Nanobody edits against the melibiose operon regulatory protein

Target sequence, from the melibiose operon regulatory protein of Eubacteriales (possibly a single domain): MSKSYFLRLFRRYMGTTPYNYLVNFRITQAKELLVLTDHSVSEIAQKVGFGDASNFSTRFAKATGQSPLQYRKSALKPVEGAR

Starting nanobody (VHH) sequence: QVQLQESGGGLVQAGGSLRLSCAASGRIDDSYIIGWFRKAPGKEREFVAAIRLSDDKTYYADSVKGRFAFSRDNAKNTVYLQMNSLKPEDTAVYYCVAMLFPFAGDTPPGPLVYWGQGTQVTVSS

The two are predicted to dock like this:
Amino acid sequence: MSKSYFLRLFRRYMGTTPYNYLVNFRITQAKELLVLTDHSVSEIAQKVGFGDASNFSTRFAKATGQSPLQYRKSALKPVEGAR
Amino acid sequence: QVQLQESGGGLVQAGGSLRLSCAASGRIDDSYIIGWFRKAPGKEREFVAAIRLSDDKTYYADSVKGRFAFSRDNAKNTVYLQMNSLKPEDTAVYYCVAMLFPFAGDTPPGPLVYWGQGTQVTVSS
Repeated sequence: MSKSYFLRLFRRYMGTTPYNYLVNFRITQAKELLVLTDHSVSEIAQKVGFGDASNFSTRFAKATGQSPLQYRKSALKPVEGAR
Repeated sequence: QVQLQESGGGLVQAGGSLRLSCAASGRIDDSYIIGWFRKAPGKEREFVAAIRLSDDKTYYADSVKGRFAFSRDNAKNTVYLQMNSLKPEDTAVYYCVAMLFPFAGDTPPGPLVYWGQGTQVTVSS
């Protein structure tokens, strides 16, 4: 079984690559920690499995359109018409 | 739509206890995290505590660890926050919040958030 065949099968079934899935999983965990803890961006990067805060911040912004600190500040703003 | 009703706030002396309740109704399921945030005059809103409904994992702000504890009544879809050893610094309006965090890369990237109306907690010295 080749690695190429595995990657094609994963993409067809999951709709993404294993690498992108892992990154997205880590970013999803980071969203929770940004909102639900006082941990620094550096601490969160380590907890979710990124090597350093700079790499984490770049990947987070690519996935969400916001820096980790921007996300923390704005994530809980009500949707218009909520409440 | 999710509706949240808080109760249990009030006035207590320092060292006292209160239990906050948050009853959730509407289109809510185990994929939500229910939490409490608080807003004191002259301060920014801050996270207090949360519980993930799928596995009862809890989160606490460092300022409340060891003093505040979650419990829930699965039959009534209600979460409780037991607040012990209260301090004047805990004085705030406490808001129940329901949060759903989408998988990264999904639109929208931010959580879906519903807020309660708030309940006042006042701790006198």

The site is a mostly helical surface of the target, running from Tyr21 to Leu36, together with Thr64, Gln66, Tyr71 and the loop from Ala75 to Val79. The nanobody meets it with all three CDR loops and part of its framework. Residues are numbered sequentially along each chain, not by an antibody scheme. All structures and binding outcomes here come from computation, not measurement. Each design makes one edit to the reference, the best design so far, which is initially the starting nanobody.

The first design changes phenylalanine 101 to methionine in CDR3, where the ring lies against the target's Lys31, Glu32 and Val35. Predicted affinity is much lower. The variant cannot be placed reliably on the target, which suggests that a flexible chain is a poor substitute for the flat ring.

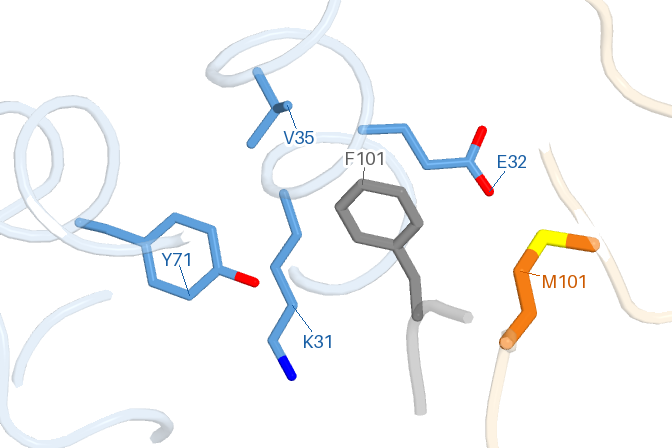
Phenylalanine 101 to methionine, overlaid on the reference pose, with the old side chain gray, the new one orange and target residues Lys31, Glu32, Val35 and Tyr71 blue. Dashes in these pictures mark polar contacts in a single prediction; only those that persist from model to model count as bonds in the text.

In CDR1, the edit isoleucine 33 to leucine alters a side chain touching the target's Glu32 and Leu36. This design is predicted to bind far worse, and its position on the target is uncertain. The two residues are equal in size, so isoleucine's branch close to the backbone may matter for the fit or for the loop's shape.

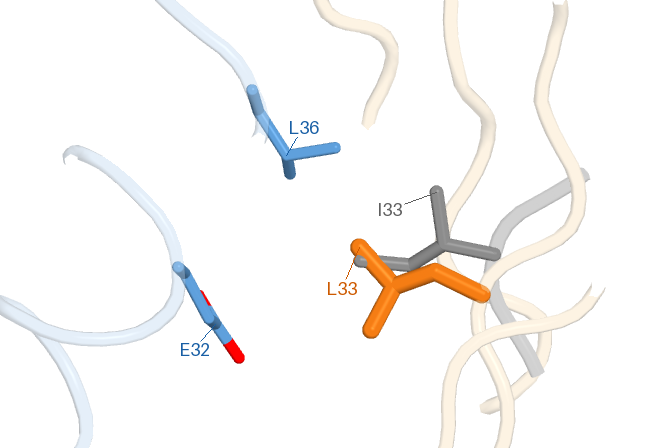
Isoleucine 33 to leucine, with target residues Glu32 and Leu36.

Next is arginine 52 to phenylalanine, at a CDR2 residue that forms a salt bridge with the target's Glu32. Computed binding goes down sharply, and no dependable pose emerges. A neutral ring cannot pair with the carboxylate, which probably leaves that charge partly buried without its partner.

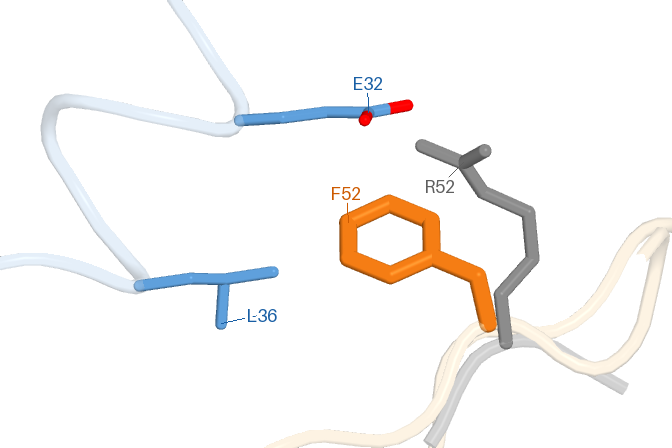
Arginine 52 to phenylalanine, overlaid on the reference pose, near target Glu32 and Leu36.

Near the end of CDR3, valine 113 to glutamine replaces a small hydrophobic contact with the target's Leu76. Predicted binding is improved, and this design becomes the reference. Glutamine still touches Leu76 and adds hydrogen bonds to the backbone of Ala75 and Lys77. Its reach and polar tip seem to suit the loop's exposed backbone. The gain comes despite losses elsewhere: binder Ala104 gives up its contact with Ile27 and its backbone hydrogen bond to Thr28, and binder Pro109 loses its backbone bond to Lys31.

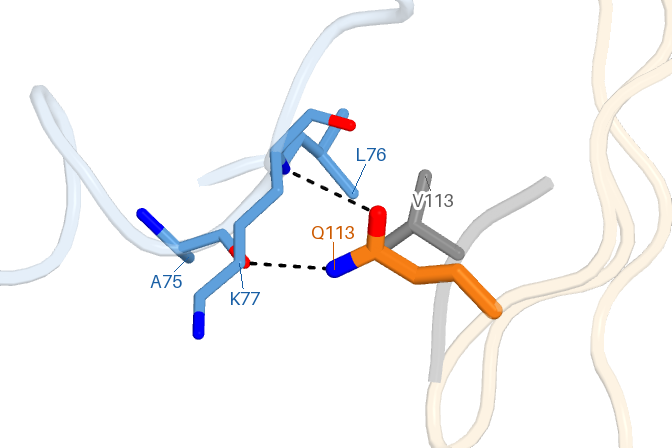
Valine 113 to glutamine, with target residues Ala75, Leu76 and Lys77.

The following design changes alanine 104 to glycine, at a CDR3 position that now only grazes the target's Asn24. Predicted affinity is higher, so the reference now carries both Gln113 and Gly104. The glycine backbone hydrogen-bonds to the target's Thr28 and Lys31, and framework Arg45 comes into contact with target Leu76. Removing the methyl group likely lets the loop sit closer to the helix, or bend in a way that glycine allows most easily.

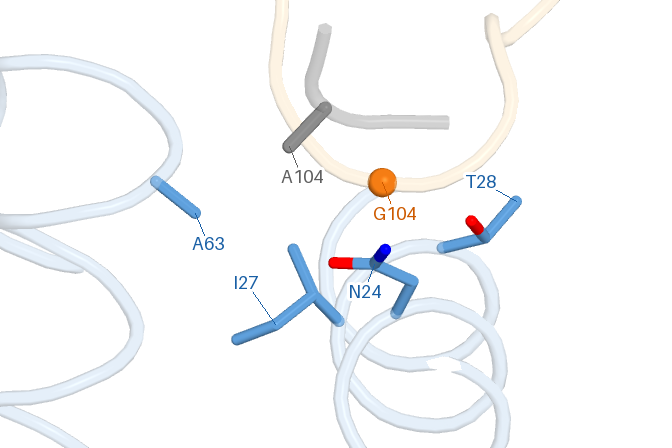
Alanine 104 to glycine, with target residues Asn24, Ile27, Thr28 and Ala63.

Phenylalanine 101 to methionine is then tried on this reference, where the ring still rests on the target's Lys31, Glu32 and Val35. Computed binding drops steeply. Methionine keeps Lys31 and Glu32 but misses Val35, and binder Arg45 loses both its contact with Leu76 and its hydrogen bond to that residue's backbone. The thinner side chain apparently covers too little of the helix.

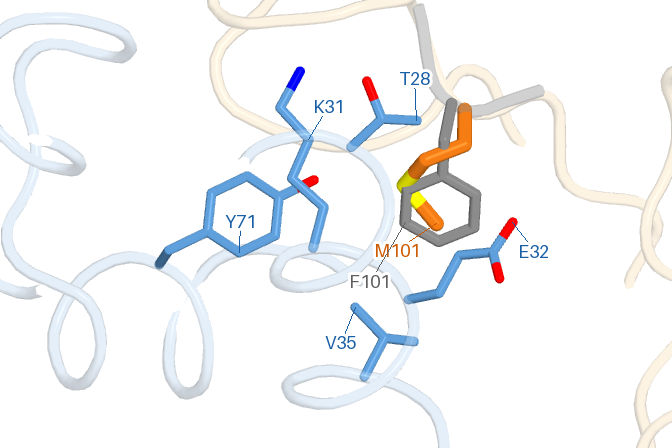
Phenylalanine 101 to methionine, with target residues Thr28, Lys31, Glu32, Val35 and Tyr71.

In CDR2, tyrosine 59 to leucine replaces a ring that leans on the target's Leu36. The edit is expected to hurt badly, and the complex has no trustworthy modelled arrangement. Leucine is hydrophobic, but may lack the reach and breadth needed here.

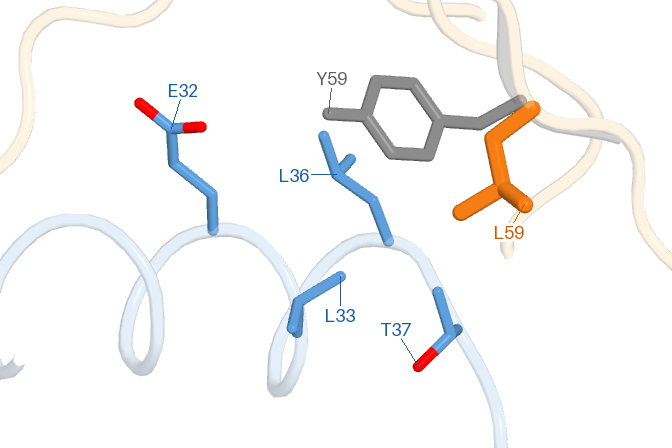
Tyrosine 59 to leucine, overlaid on the reference pose, near target Glu32, Leu33, Leu36 and Thr37.

Glycine 104 to aspartate puts a negative charge where the binder's backbone bonds to the target's Thr28 and Lys31. Predicted binding is greatly reduced. Aspartate makes no lasting contact, binder Pro102 loses its backbone bond to Lys31, and Arg45 lets go of Leu76. The nearby lysine might seem an attractive partner, but a side chain here probably disturbs the loop's close approach.

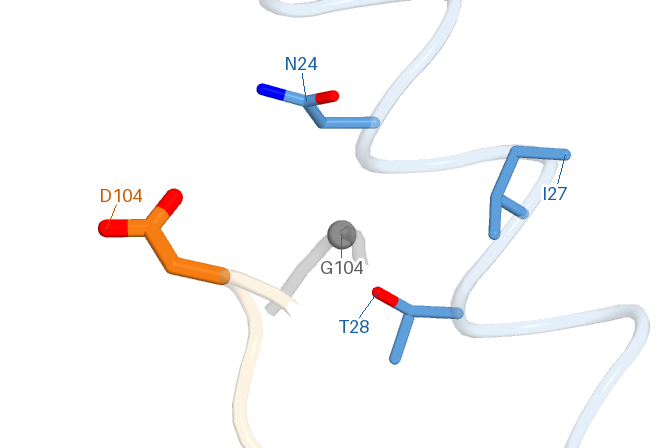
Glycine 104 to aspartate, with target residues Asn24, Ile27 and Thr28.

Methionine 99 to phenylalanine enlarges a CDR3 residue that touches the target's Leu36 and Leu76. Predicted binding is essentially unchanged, and the reference keeps methionine. The ring holds both leucines and adds Val35. Binder Arg45 gains target Val79 and Gln113 gains a backbone bond to Lys77, while Arg45 loses its bond to Leu76 and binder Trp115 loses Val79. These exchanges may roughly cancel, with either hydrophobic residue able to fill the space.

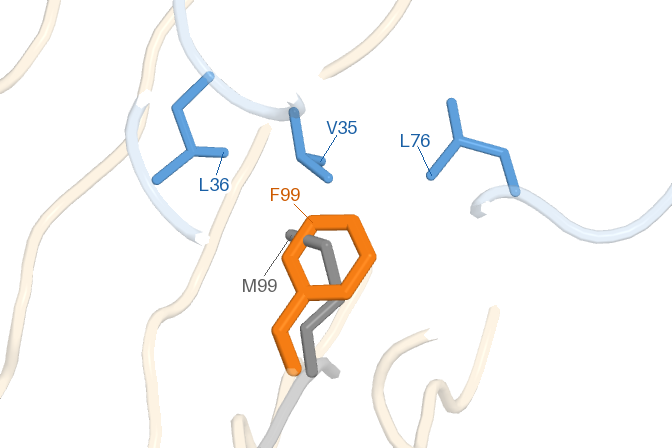
Methionine 99 to phenylalanine, with target residues Val35, Leu36 and Leu76.

With glycine 104 to arginine, a long, positive side chain is added to the backbone that bonds to the target's Thr28 and Lys31. Predicted affinity is far lower. Those bonds disappear, as does the one from binder Pro102 to Lys31, and arginine instead reaches the backbone of target Met14, outside the site. Since both charges fare poorly, the likelier problem is room or loop shape.

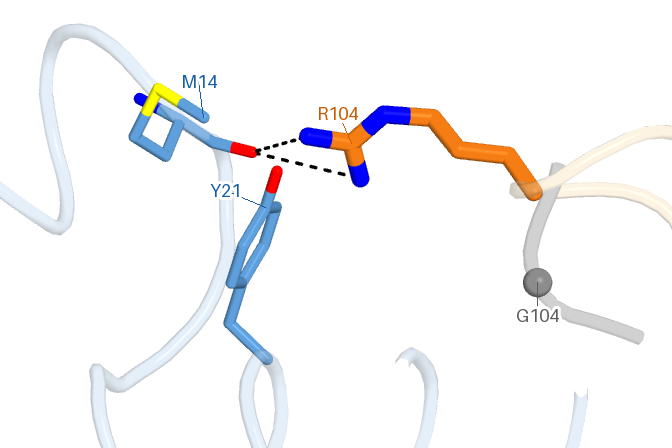
Glycine 104 to arginine, with the reference overlaid on the new pose, near target Met14 and Tyr21.

Phenylalanine 101 to arginine swaps the ring over the target's Lys31, Glu32 and Val35 for a charged chain. The design is predicted to bind much worse and has no well-defined pose. Arginine could in principle pair with Glu32, but binder Arg52 already does, and Lys31 and Val35 are unlikely to welcome another positive charge.

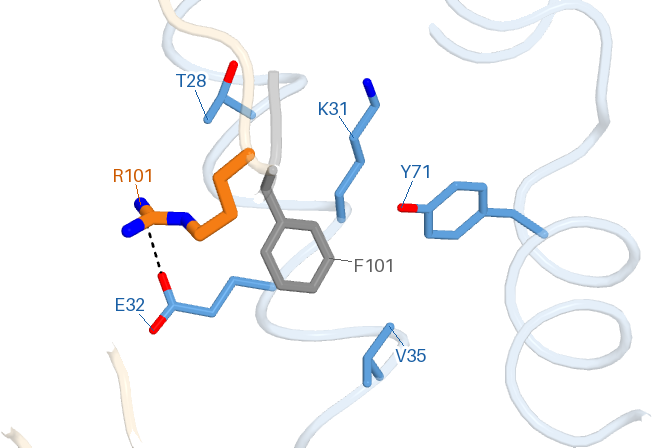
Phenylalanine 101 to arginine, with target residues Thr28, Lys31, Glu32, Val35 and Tyr71.

Phenylalanine 101 to leucine puts a smaller hydrophobic group at the same Lys31, Glu32 and Val35 patch. Computed binding goes down by a wide margin. Leucine touches only Glu32, binder Met99 loses Leu36, and Arg45 loses Leu76. New contacts from binder Pro111, Gln113 and Trp115 to target Tyr71, Val79 and Pro78, respectively, do not compensate. Together, the edits at 101 suggest a need for the ring's broad face.

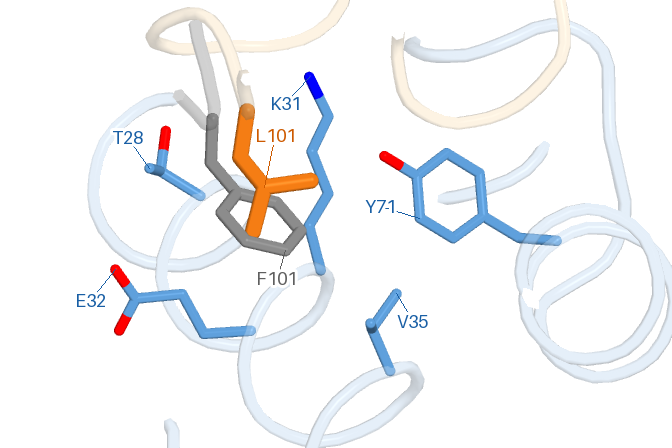
Phenylalanine 101 to leucine, with target residues Thr28, Lys31, Glu32, Val35 and Tyr71.

Glycine 104 to proline stiffens the stretch of backbone bonded to the target's Thr28 and Lys31. This is expected to hurt considerably. Proline touches Asn24 but makes neither bond, and binder Arg45 slips off Leu76 while Trp115 picks up Pro78. With its constrained backbone and no amide hydrogen, proline probably cannot reproduce glycine's fit.

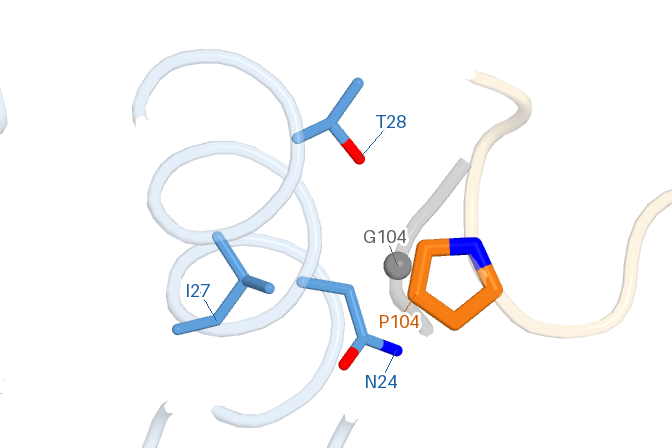
Glycine 104 to proline, with target residues Asn24, Ile27 and Thr28.

One position earlier, phenylalanine 103 to proline removes a ring that nestles against the target's Tyr21, Asn24 and Phe25. Predicted binding is reduced. Proline merely brushes Thr28, and the binder also loses the Pro102 bond to Lys31, the Arg45 contact with Leu76 and the Trp115 contact with Val79. Proline seems too short to cover this aromatic patch.

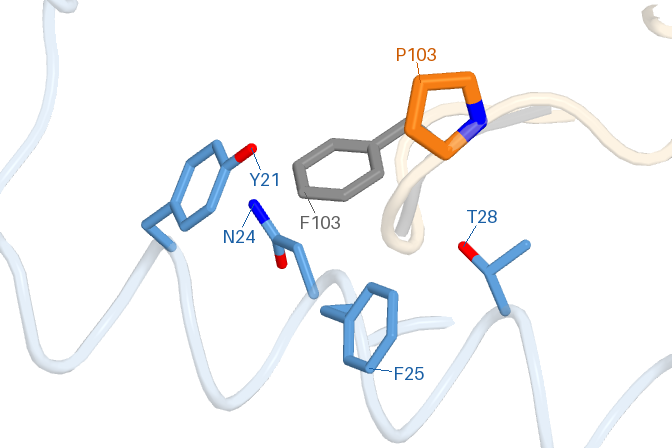
Phenylalanine 103 to proline, with target residues Tyr21, Asn24, Phe25 and Thr28.

Tyrosine 59 to asparagine places a small polar residue where the ring meets the target's Leu36. Predicted affinity falls a long way, and the binder's placement is unresolved. With leucine also faring poorly, the ring's size and shape appear to count for more than hydrophobicity or polarity alone.

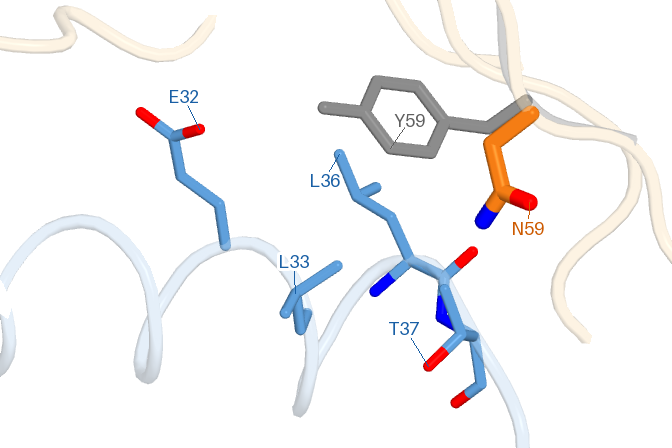
Tyrosine 59 to asparagine, overlaid on the reference pose, near target Glu32, Leu33, Leu36 and Thr37.

Glycine 104 to asparagine brings a neutral amide to the backbone contact with the target's Thr28 and Lys31. The result is predicted to bind far worse, with no convincing pose. Asparagine can often adopt glycine-like backbone angles, so this points tentatively to a shortage of space.

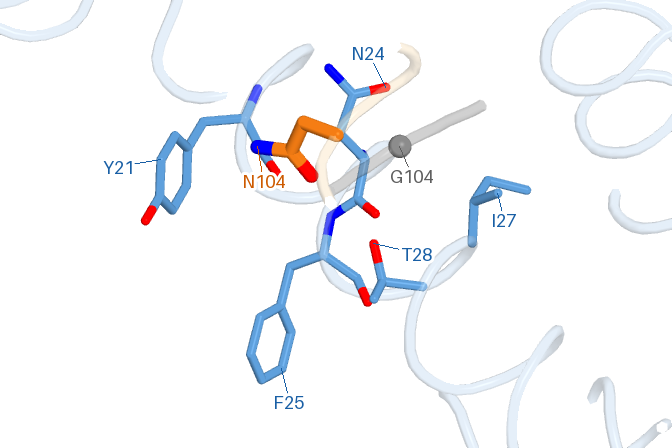
Glycine 104 to asparagine, overlaid on the reference pose, near target Tyr21, Asn24, Phe25, Ile27 and Thr28.

Phenylalanine 103 to arginine sets a charge at the position facing the target's Tyr21, Asn24 and Phe25. Computed binding goes down heavily. Arginine hydrogen-bonds to Tyr21 and touches Phe25 and Thr28, but neighboring Gly104 loses its bonds to Thr28 and Lys31, and Arg45 loses contact with Leu76. Accommodating the long side chain may pull the loop off the helix, which could explain why it costs more than proline.

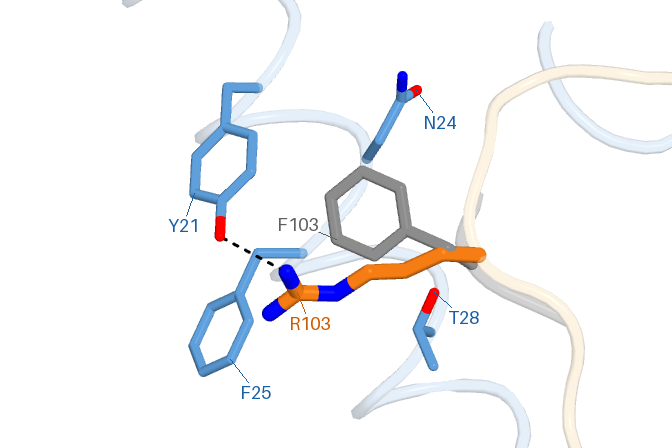
Phenylalanine 103 to arginine, with target residues Tyr21, Asn24, Phe25 and Thr28.

Glutamine 113 to methionine alters the residue that touches the target's Leu76 and bonds to the backbone of Ala75 and Lys77. Predicted affinity is lower. Methionine touches only Ala75. Binder Gly110 gains a backbone bond to Gln66 and Pro111 meets Tyr71, but Arg45 loses its bond to Leu76 and Trp115 loses Val79. Methionine is about as long as glutamine, so the amide is probably what sets glutamine above both it and valine.

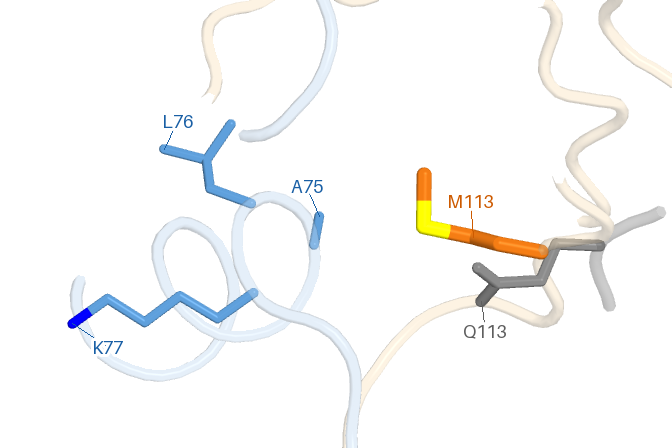
Glutamine 113 to methionine, with target residues Ala75, Leu76 and Lys77.

Proline 102 to arginine changes a CDR3 residue whose backbone hydrogen-bonds to the target's Lys31. Predicted binding is strongly reduced. The binder shifts on the target, arginine finds no stable partner, and Gly104 also loses its bond to Lys31. Proline's rigidity may be what holds this part of the loop in register.

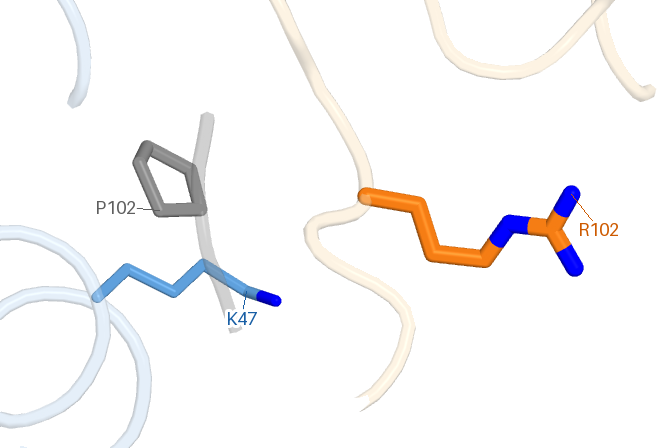
Proline 102 to arginine, with the reference overlaid on the new pose, near target Lys47.

The best design overall carries valine 113 to glutamine and alanine 104 to glycine. It is predicted to bind far better than the starting nanobody, although confidence in its modelled interface is only moderate.

Final sequence: QVQLQESGGGLVQAGGSLRLSCAASGRIDDSYIIGWFRKAPGKEREFVAAIRLSDDKTYYADSVKGRFAFSRDNAKNTVYLQMNSLKPEDTAVYYCVAMLFPFGGDTPPGPLQYWGQGTQVTVSS

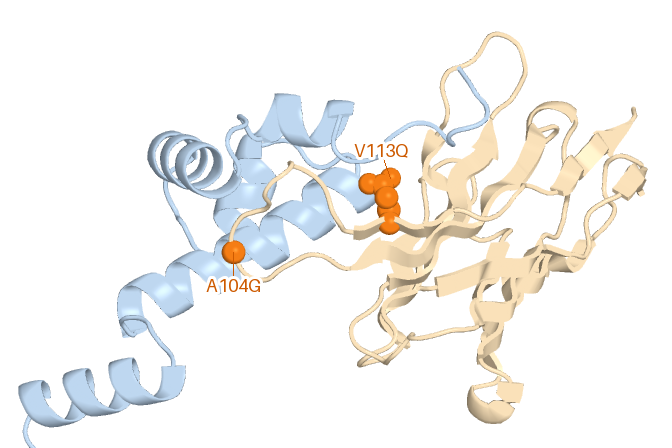
The whole final complex, with the target pale blue, the binder pale orange and the edited positions 104 and 113 as orange spheres.

Along the target's helix, the predictions favor a closely fitted CDR3: phenylalanine at 101 over Lys31, Glu32 and Val35, phenylalanine at 103 against Tyr21, Asn24 and Phe25, and proline at 102 and glycine at 104 making backbone hydrogen bonds. Around target Glu32 and Leu36, they favor the binder's Arg52 for the salt bridge, with Ile33 and Tyr59 for packing. Position 99, between target Leu36 and Leu76, accepts methionine or phenylalanine.

At the target's Ala75 to Lys77 loop, the predictions favor glutamine at 113, which bonds to the backbone while touching Leu76. Framework Phe37, Arg45 and Trp115 also surround Leu76, and CDR3 Asp106 forms a salt bridge with Lys31, but no edit tests these residues. The changes to avoid, by these predictions, are a side chain at 104, loss of the rings at 59, 101 or 103, arginine at 101 to 103, loss of the charge at 52, a nonpolar residue at 113, and even the modest switch to leucine at 33.